The target is a TOG domain-containing protein from Ascaridoidea.

Target sequence: SCTRQCWKQHEKIVHEFQYISVIFERFKEKKPTLRDPLIECIDAVAATVNLDTLLDDFTASMDKPNPNIKLQACNFVYRVMKNYSQNCAPKKVIKGVAPLLIKFTSDSDAEVRDAACSALGSMMRLTGEKVMNTFIGNLQEDKVKMKKV

Starting minibinder sequence: DDKEIQALIAIVRAQAKIAKAEGSNPEAYRELLKSHKKMKKYYRKGNYKKVRKIFKKALKYIKSL

Co-folded model of the target and the binder:
Amino acid sequence: SCTRQCWKQHEKIVHEFQYISVIFERFKEKKPTLRDPLIECIDAVAATVNLDTLLDDFTASMDKPNPNIKLQACNFVYRVMKNYSQNCAPKKVIKGVAPLLIKFTSDSDAEVRDAACSALGSMMRLTGEKVMNTFIGNLQEDKVKMKKV
Amino acid sequence: DDKEIQALIAIVRAQAKIAKAEGSNPEAYRELLKSHKKMKKYYRKGNYKKVRKIFKKALKYIKSL
């Protein structure tokens, strides 16, 4: 049908722009003139597609050991989640990234820890404290660091 | 959709900035700049079909980065 054919074309276009992992790899480079253009690029890519379609590539990028990649991934989650209302929360994305963000609250890098807490807080605004606590586990000693938007 | 078209223009702009910062592919930088200027021109004219067409051509240079 027409909808099935349009769906296939949409996947092809999204696939061509789902090189978000390539962009995130570039954050491990410490060239300051690249940082802002890279941020601009990932935000623009995210605006063209449904985040559910990017989830696998994005979580693979988050799971990299480099602290600059982790930091920028957390900041990206924060920026993206601010754009949703509570009745439009991207629950699949939130469920997929929450375990990694929880892991990052204990990261060796202080900026990564802070950014992970902020990103979790932005997701808690969308899901509510009760639902988010099922993903957070034993983070009650860090509740003060979880920023709400 | 107006937001989709603005996002396509933003992608080309950002990729041009990345190409400039790297400096290793001056042809891609020049072509992305040309594409960005043309996309803004047709966006102002309301010709979204042409903006998408220019974006598809720019993809060649984006992939070369």

All structures and binding outcomes here are computed predictions, with no experimental measurements behind them.

## Design 1: Ala21Thr and Lys63Arg

The binder's Ala21, in helix 1, rests on target Thr33 and Leu34 and makes a backbone hydrogen bond to target Lys31. Its Lys63, in helix 3, grazes target Glu16. What happens to predicted affinity when Ala21Thr and Lys63Arg are introduced?

It falls sharply, and no reliable bound arrangement emerges. Branched threonine may crowd alanine's spot, though either mutation could be responsible.

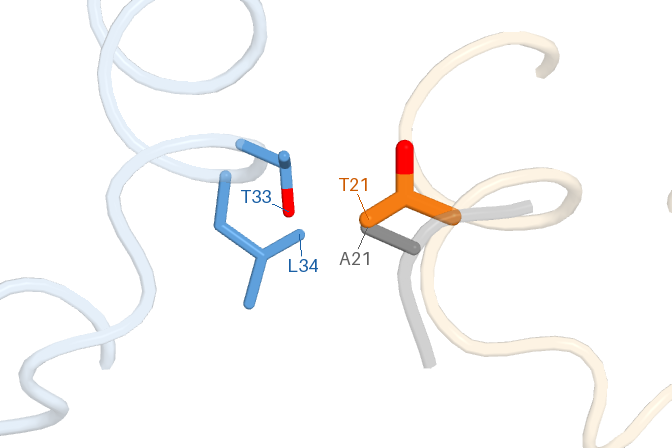
Ala21Thr beside target Thr33 and Leu34, with the old side chain gray, the new one orange and target residues blue. Only one of the repeated predictions is pictured each time, with dashes for its possible hydrogen bonds; some don't hold up in repeat predictions, and the text doesn't count them.

## Design 2: Ile11Val

Ile11, in the binder's helix 1, sits against target Ala44 and Val45. Would Ile11Val likely compromise the modelled hold?

Unlikely; it stays about the same. Valine keeps both partners despite being a carbon smaller. The starting design remains the running best.

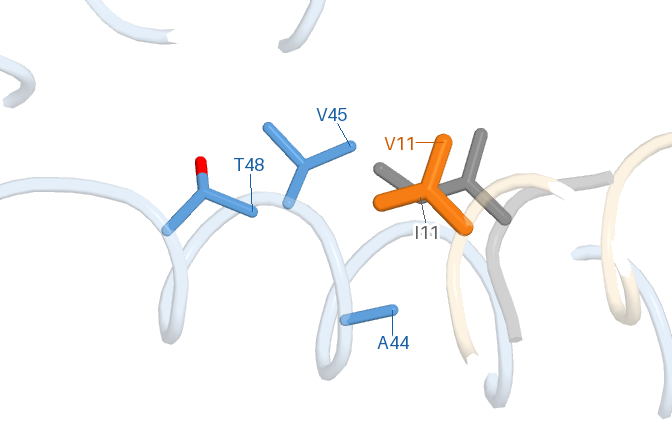
Ile11Val with target Ala44, Val45 and Thr48.

## Design 3: Ala7Asn and Ala14Ser

In helix 1, binder Ala7 touches target Ala47 and Thr48, while binder Ala14 touches target Glu40 and Cys41. If Ala7Asn and Ala14Ser were the only differences from the running best, would predicted binding remain the same?

No, it would increase, and both mutations carry forward. Asn7 keeps only target Thr48, while Ser14 adds target Pro37. The binder's Leu65 gains a backbone hydrogen bond to target Arg26, and its Phe55 leaves target Phe17. Serine may fill a tight space slightly better, but the credit cannot be divided.

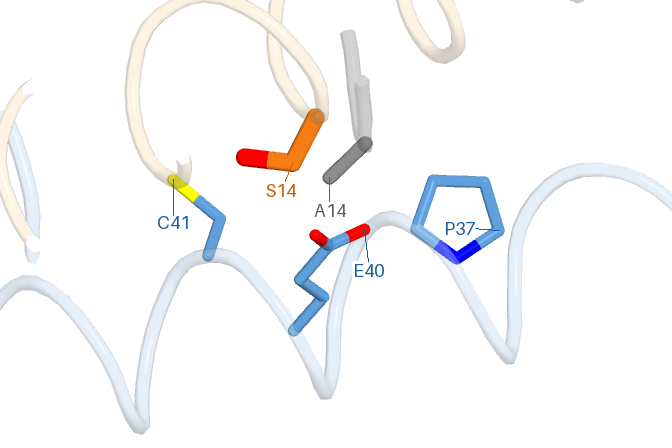
Ala14Ser with target Pro37, Glu40 and Cys41.

## Design 4: Ser14Met and Arg52His

Binder Ser14 nestles against target Pro37, Glu40 and Cys41; binder Arg52, in helix 3, has no lasting partner. How does predicted affinity respond to Ser14Met with Arg52His?

It drops steeply. Met14 loses target Pro37, and His52 meets target Gln9 and His10. The binder's Arg13 salt bridge and Leu65 hydrogen bond disappear. Methionine may wedge helix 1 away, although its effect is not isolated.

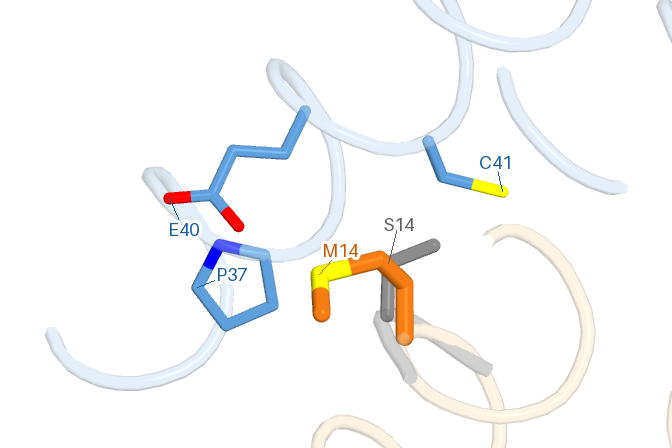
Ser14Met with target Pro37, Glu40 and Cys41.

## Design 5: Ile18Leu

Binder Ile18, in helix 1, lies on the target's nonpolar Leu34, Pro37 and Leu38. Would Ile18Leu likely weaken the modelled hold?

Yes, severely, leaving no dependable docked structure. Leucine is the same size but branches farther from the backbone, so this patch probably selects for shape as well as hydrophobicity.

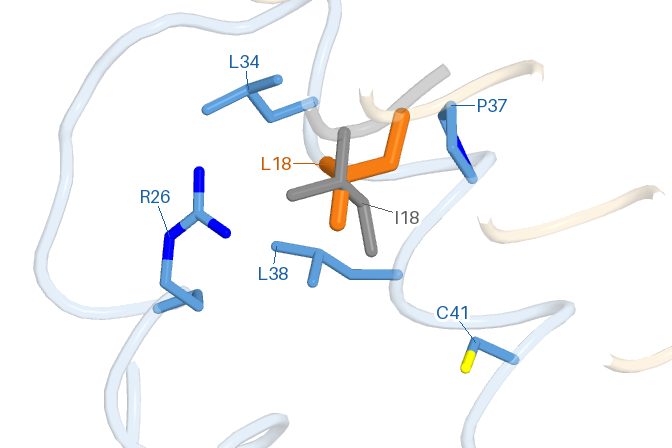
Ile18Leu with target Arg26, Leu34, Pro37, Leu38 and Cys41.

## Design 6: Glu4Val and Lys63Trp

Early in helix 1, binder Glu4 brushes target Lys8, while binder Lys63 skims target Gln18. With Glu4Val and Lys63Trp, would predicted binding remain the same?

No, it would decrease. Val4 hardly reaches target Thr48, while Trp63 settles on target Glu16 and Tyr19. These contacts do not explain the decline.

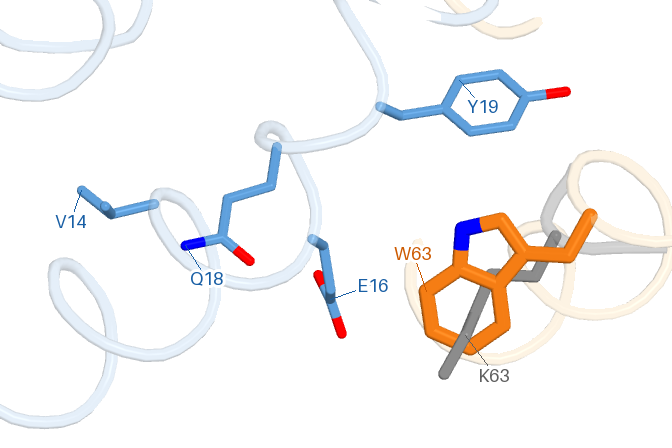
Lys63Trp with target Val14, Glu16, Gln18 and Tyr19.

## Design 7: Glu22Met

Binder Glu22, in helix 1, forms a salt bridge with target Arg26, touches target Leu34 and lies near target Glu29. What does Glu22Met do to predicted affinity?

Affinity rises, making this the running best. Met22 lies against target Arg26. Relieving repulsion from the target's negative Glu29 plausibly outweighs the lost salt bridge.

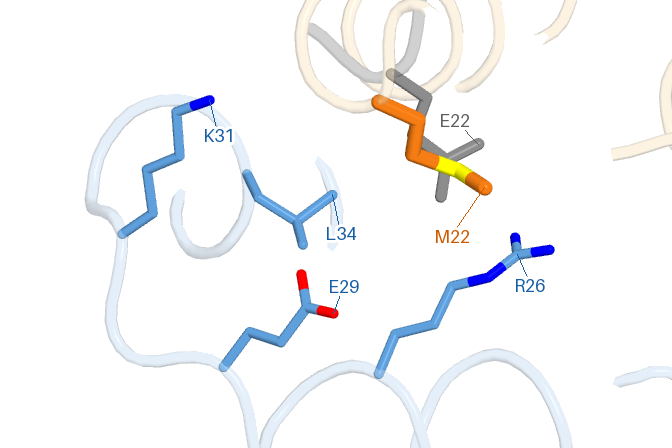
Glu22Met with target Arg26, Glu29, Lys31 and Leu34.

## Design 8: Arg13Asn

Binder Arg13, in helix 1, makes a salt bridge to target Glu40. Would Arg13Asn likely compromise the modelled hold?

Unlikely; it changes little, and arginine stays. Asn13 has no persistent target contact, suggesting the bridge adds little, perhaps because binder Lys17 also pairs with target Glu40.

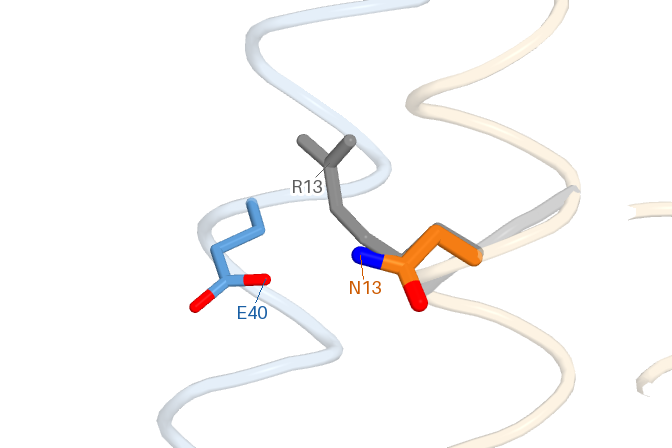
Arg13Asn with target Glu40.

## Design 9: Glu4Phe

In the running best, binder Glu4 leans on target His10. If Glu4Phe were the only difference, would predicted binding remain the same?

No, it would increase, and the mutation is kept. Phe4 spans target His10 and Thr48, and binder Asn7 picks up target Ala44. The broad ring probably covers this surface better than glutamate.

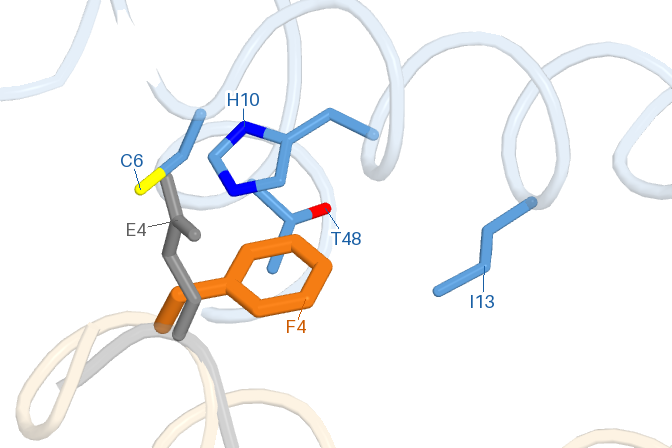
Glu4Phe with target Cys6, His10, Ile13 and Thr48.

## Design 10: Ala21Gln

Binder Ala21 still rests on target Thr33 and Leu34. What happens to predicted affinity with Ala21Gln?

It falls a long way. Gln21 keeps those partners and adds hydrogen bonds to target Thr33 and, through backbone, Lys31. Binder Asn7 shifts from target Ala44 to Ala47. The larger side chain may displace the helix at a cost the new bonds cannot repay.

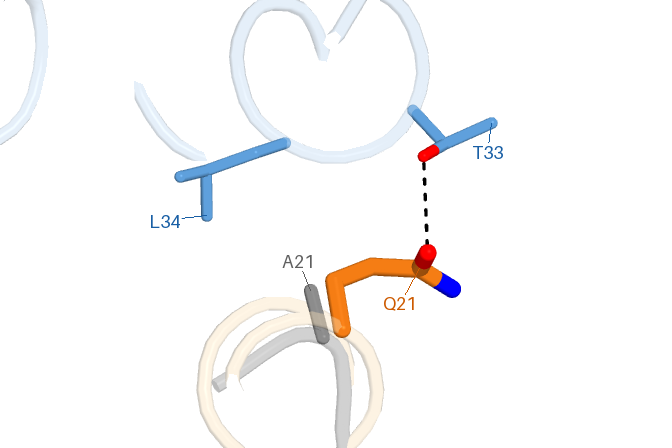
Ala21Gln with target Thr33 and Leu34.

## Design 11: Phe4Tyr

Binder Phe4 covers target His10 and Thr48. Would Phe4Tyr likely loosen the modelled hold?

Unlikely; it stays much the same, so phenylalanine remains. Tyr4 touches the same residues, and its hydroxyl apparently adds nothing to the ring's contribution.

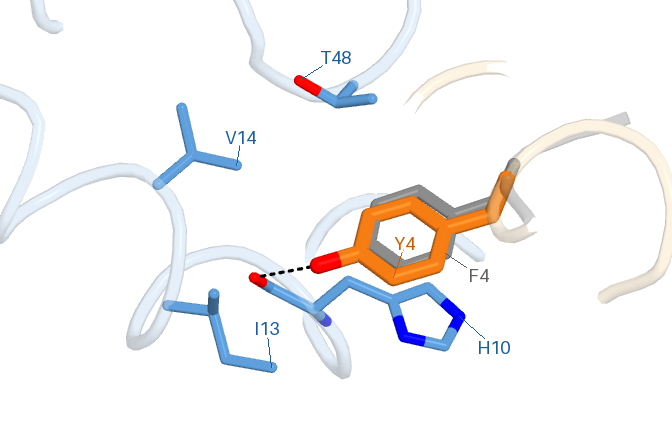
Phe4Tyr with target His10, Ile13, Val14 and Thr48.

## Design 12: Phe4Met

Starting again from binder Phe4 on target His10 and Thr48, would Phe4Met leave predicted binding unchanged?

No, it would decrease. Met4 retains only target Thr48; binder Asn7 loses target Ala44, and binder Phe55 loses target Ile13. A flexible chain seems a poor substitute for a flat ring against histidine.

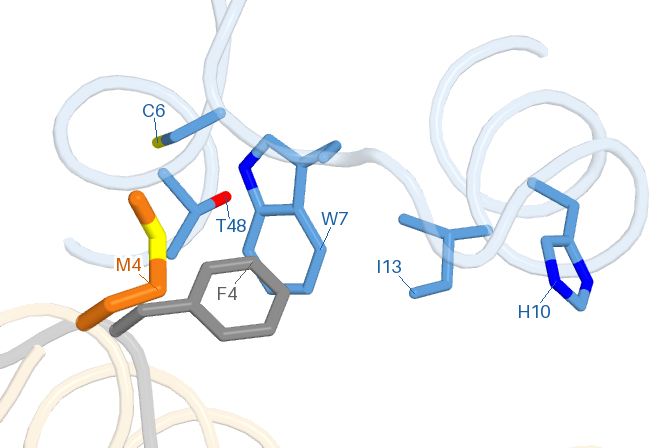
Phe4Met with target Cys6, Trp7, His10, Ile13 and Thr48.

## Design 13: Ile11Val

Binder Ile11 now contacts target Phe17 as well as Ala44 and Val45. What happens to predicted affinity when Ile11Val enters this running best?

It falls. Val11 loses target Val45, while the binder's Phe55 and Leu59 part from target Ile13 and Phe17, respectively. The same mutation was neutral in design 2, so isoleucine's extra carbon may matter only with the present packing.

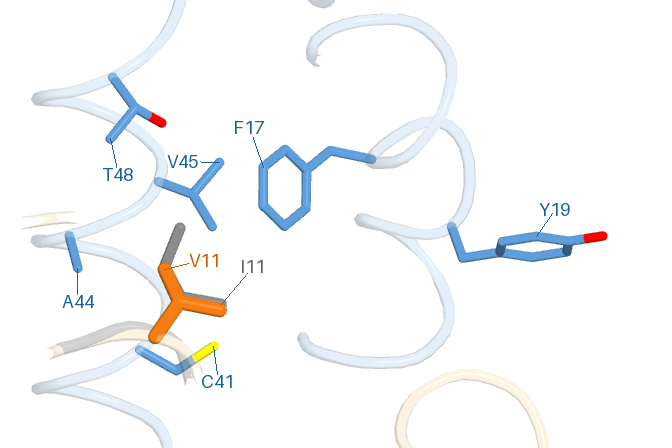
Ile11Val with target Phe17, Tyr19, Cys41, Ala44, Val45 and Thr48.

## Design 14: Ser14Val

Binder Ser14 fits against target Pro37, Glu40 and Cys41. Would Ser14Val likely compromise the modelled hold?

Yes, badly. Val14 keeps those neighbors, but contacts rearrange elsewhere: binder Asn7 hydrogen-bonds to the backbone of target Ala47, binder Ala21 leaves target Thr33, and binder Leu59 leaves target Phe17. As with methionine, extra bulk probably unseats the helix.

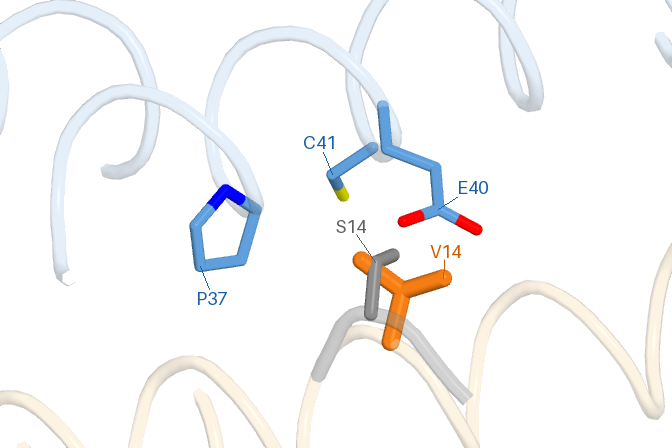
Ser14Val with target Pro37, Glu40 and Cys41.

## Design 15: Ile11Asn and Arg52Pro

Binder Ile11 engages target Phe17, Ala44 and Val45, while binder Arg52 just reaches target Gln9. Would predicted binding stay the same with Ile11Asn and Arg52Pro?

No, it would decrease. Asn11 trades that nonpolar packing for a hydrogen bond to target Tyr19, and Pro52 has no stable partner. The lost packing, proline's tendency to disrupt helices, or both could be responsible.

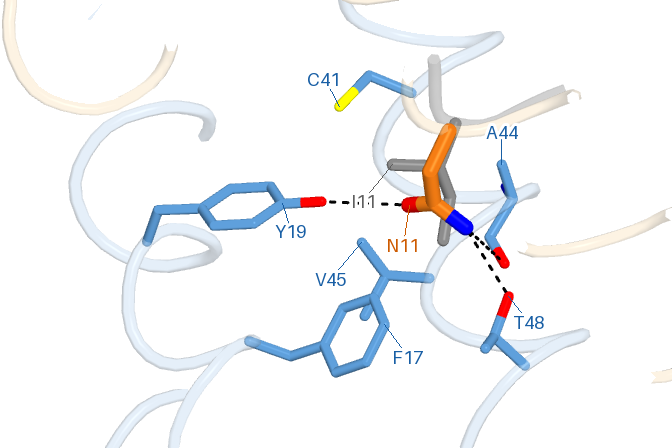
Ile11Asn with target Phe17, Tyr19, Cys41, Ala44, Val45 and Thr48.

## Design 16: Ala21Tyr and Arg52Tyr

Binder Ala21 adjoins target Thr33 and Leu34, and binder Arg52 grazes target Gln9. How does predicted affinity respond to Ala21Tyr with Arg52Tyr?

It plunges. Tyr21 keeps only target Thr33. Tyr52 finds target Ile13, but the binder's Phe55 and Leu59 lose target Ile13 and Phe17, respectively. Crowding at position 21 would fit the earlier results, though Tyr52 may contribute.

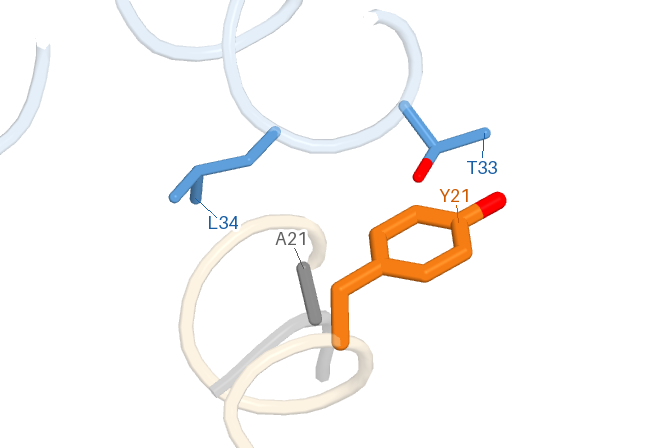
Ala21Tyr with target Thr33 and Leu34.

## Design 17: Phe4His and Ala10Arg

Binder Phe4 lies on target His10 and Thr48; binder Ala10, also in helix 1, lightly touches target Glu40 and Ala44. Would Phe4His with Ala10Arg likely compromise the modelled hold?

Unlikely; it stays about level, and neither is adopted. His4 keeps both partners and hydrogen-bonds to target His10, while Arg10 replaces binder Asn7 against target Ala44. Another flat ring seems acceptable, although the mutations could offset each other.

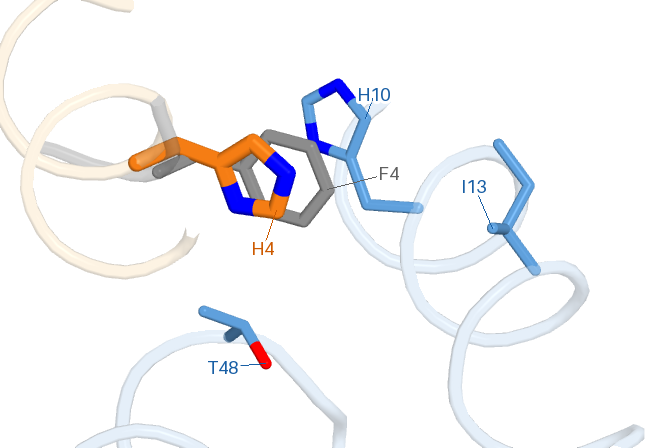
Phe4His with target His10, Ile13 and Thr48.

## What the predictions favor

Design 9 is best overall, combining Glu4Phe, Ala7Asn, Ala14Ser and Glu22Met. It has a confidently modelled interface and is predicted to bind far better than the start.

Final sequence: DDKFIQNLIAIVRSQAKIAKAMGSNPEAYRELLKSHKKMKKYYRKGNYKKVRKIFKKALKYIKSL

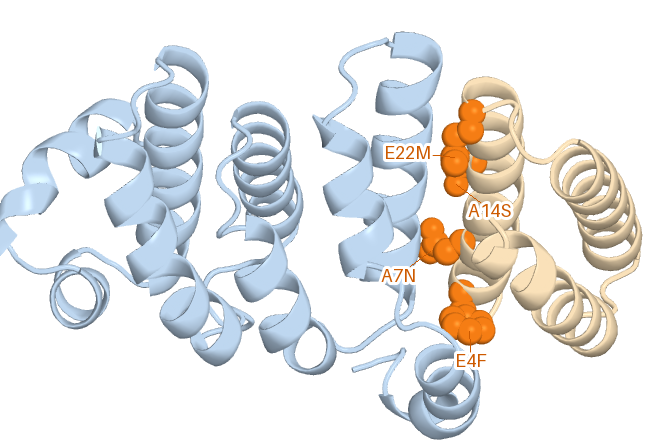
The final complex, target pale blue and binder pale orange, with side chains that differ from the start as orange spheres.

The binder's helix 1 carries most of the interface. The predictions favor an aromatic ring at position 4 against target His10 and Thr48, isoleucine at 11 against target Phe17, Ala44 and Val45, and isoleucine at 18 on target Leu34, Pro37 and Leu38. They favor small residues at binder positions 14 and 21, and neutral methionine over glutamate at 22, near target Arg26 and Glu29. Binder Asn7 and Ser14 are supported only as a pair. In helix 3, Phe55 and Leu59 cover target Phe17, though neither was varied.

The models argue against added bulk at 14 or 21, leucine at 18, methionine at 4 and, in the final context, valine at 11. Binder Arg13's salt bridge looks dispensable, and extra hydrogen bonds are not predicted to rescue a side chain that fits poorly.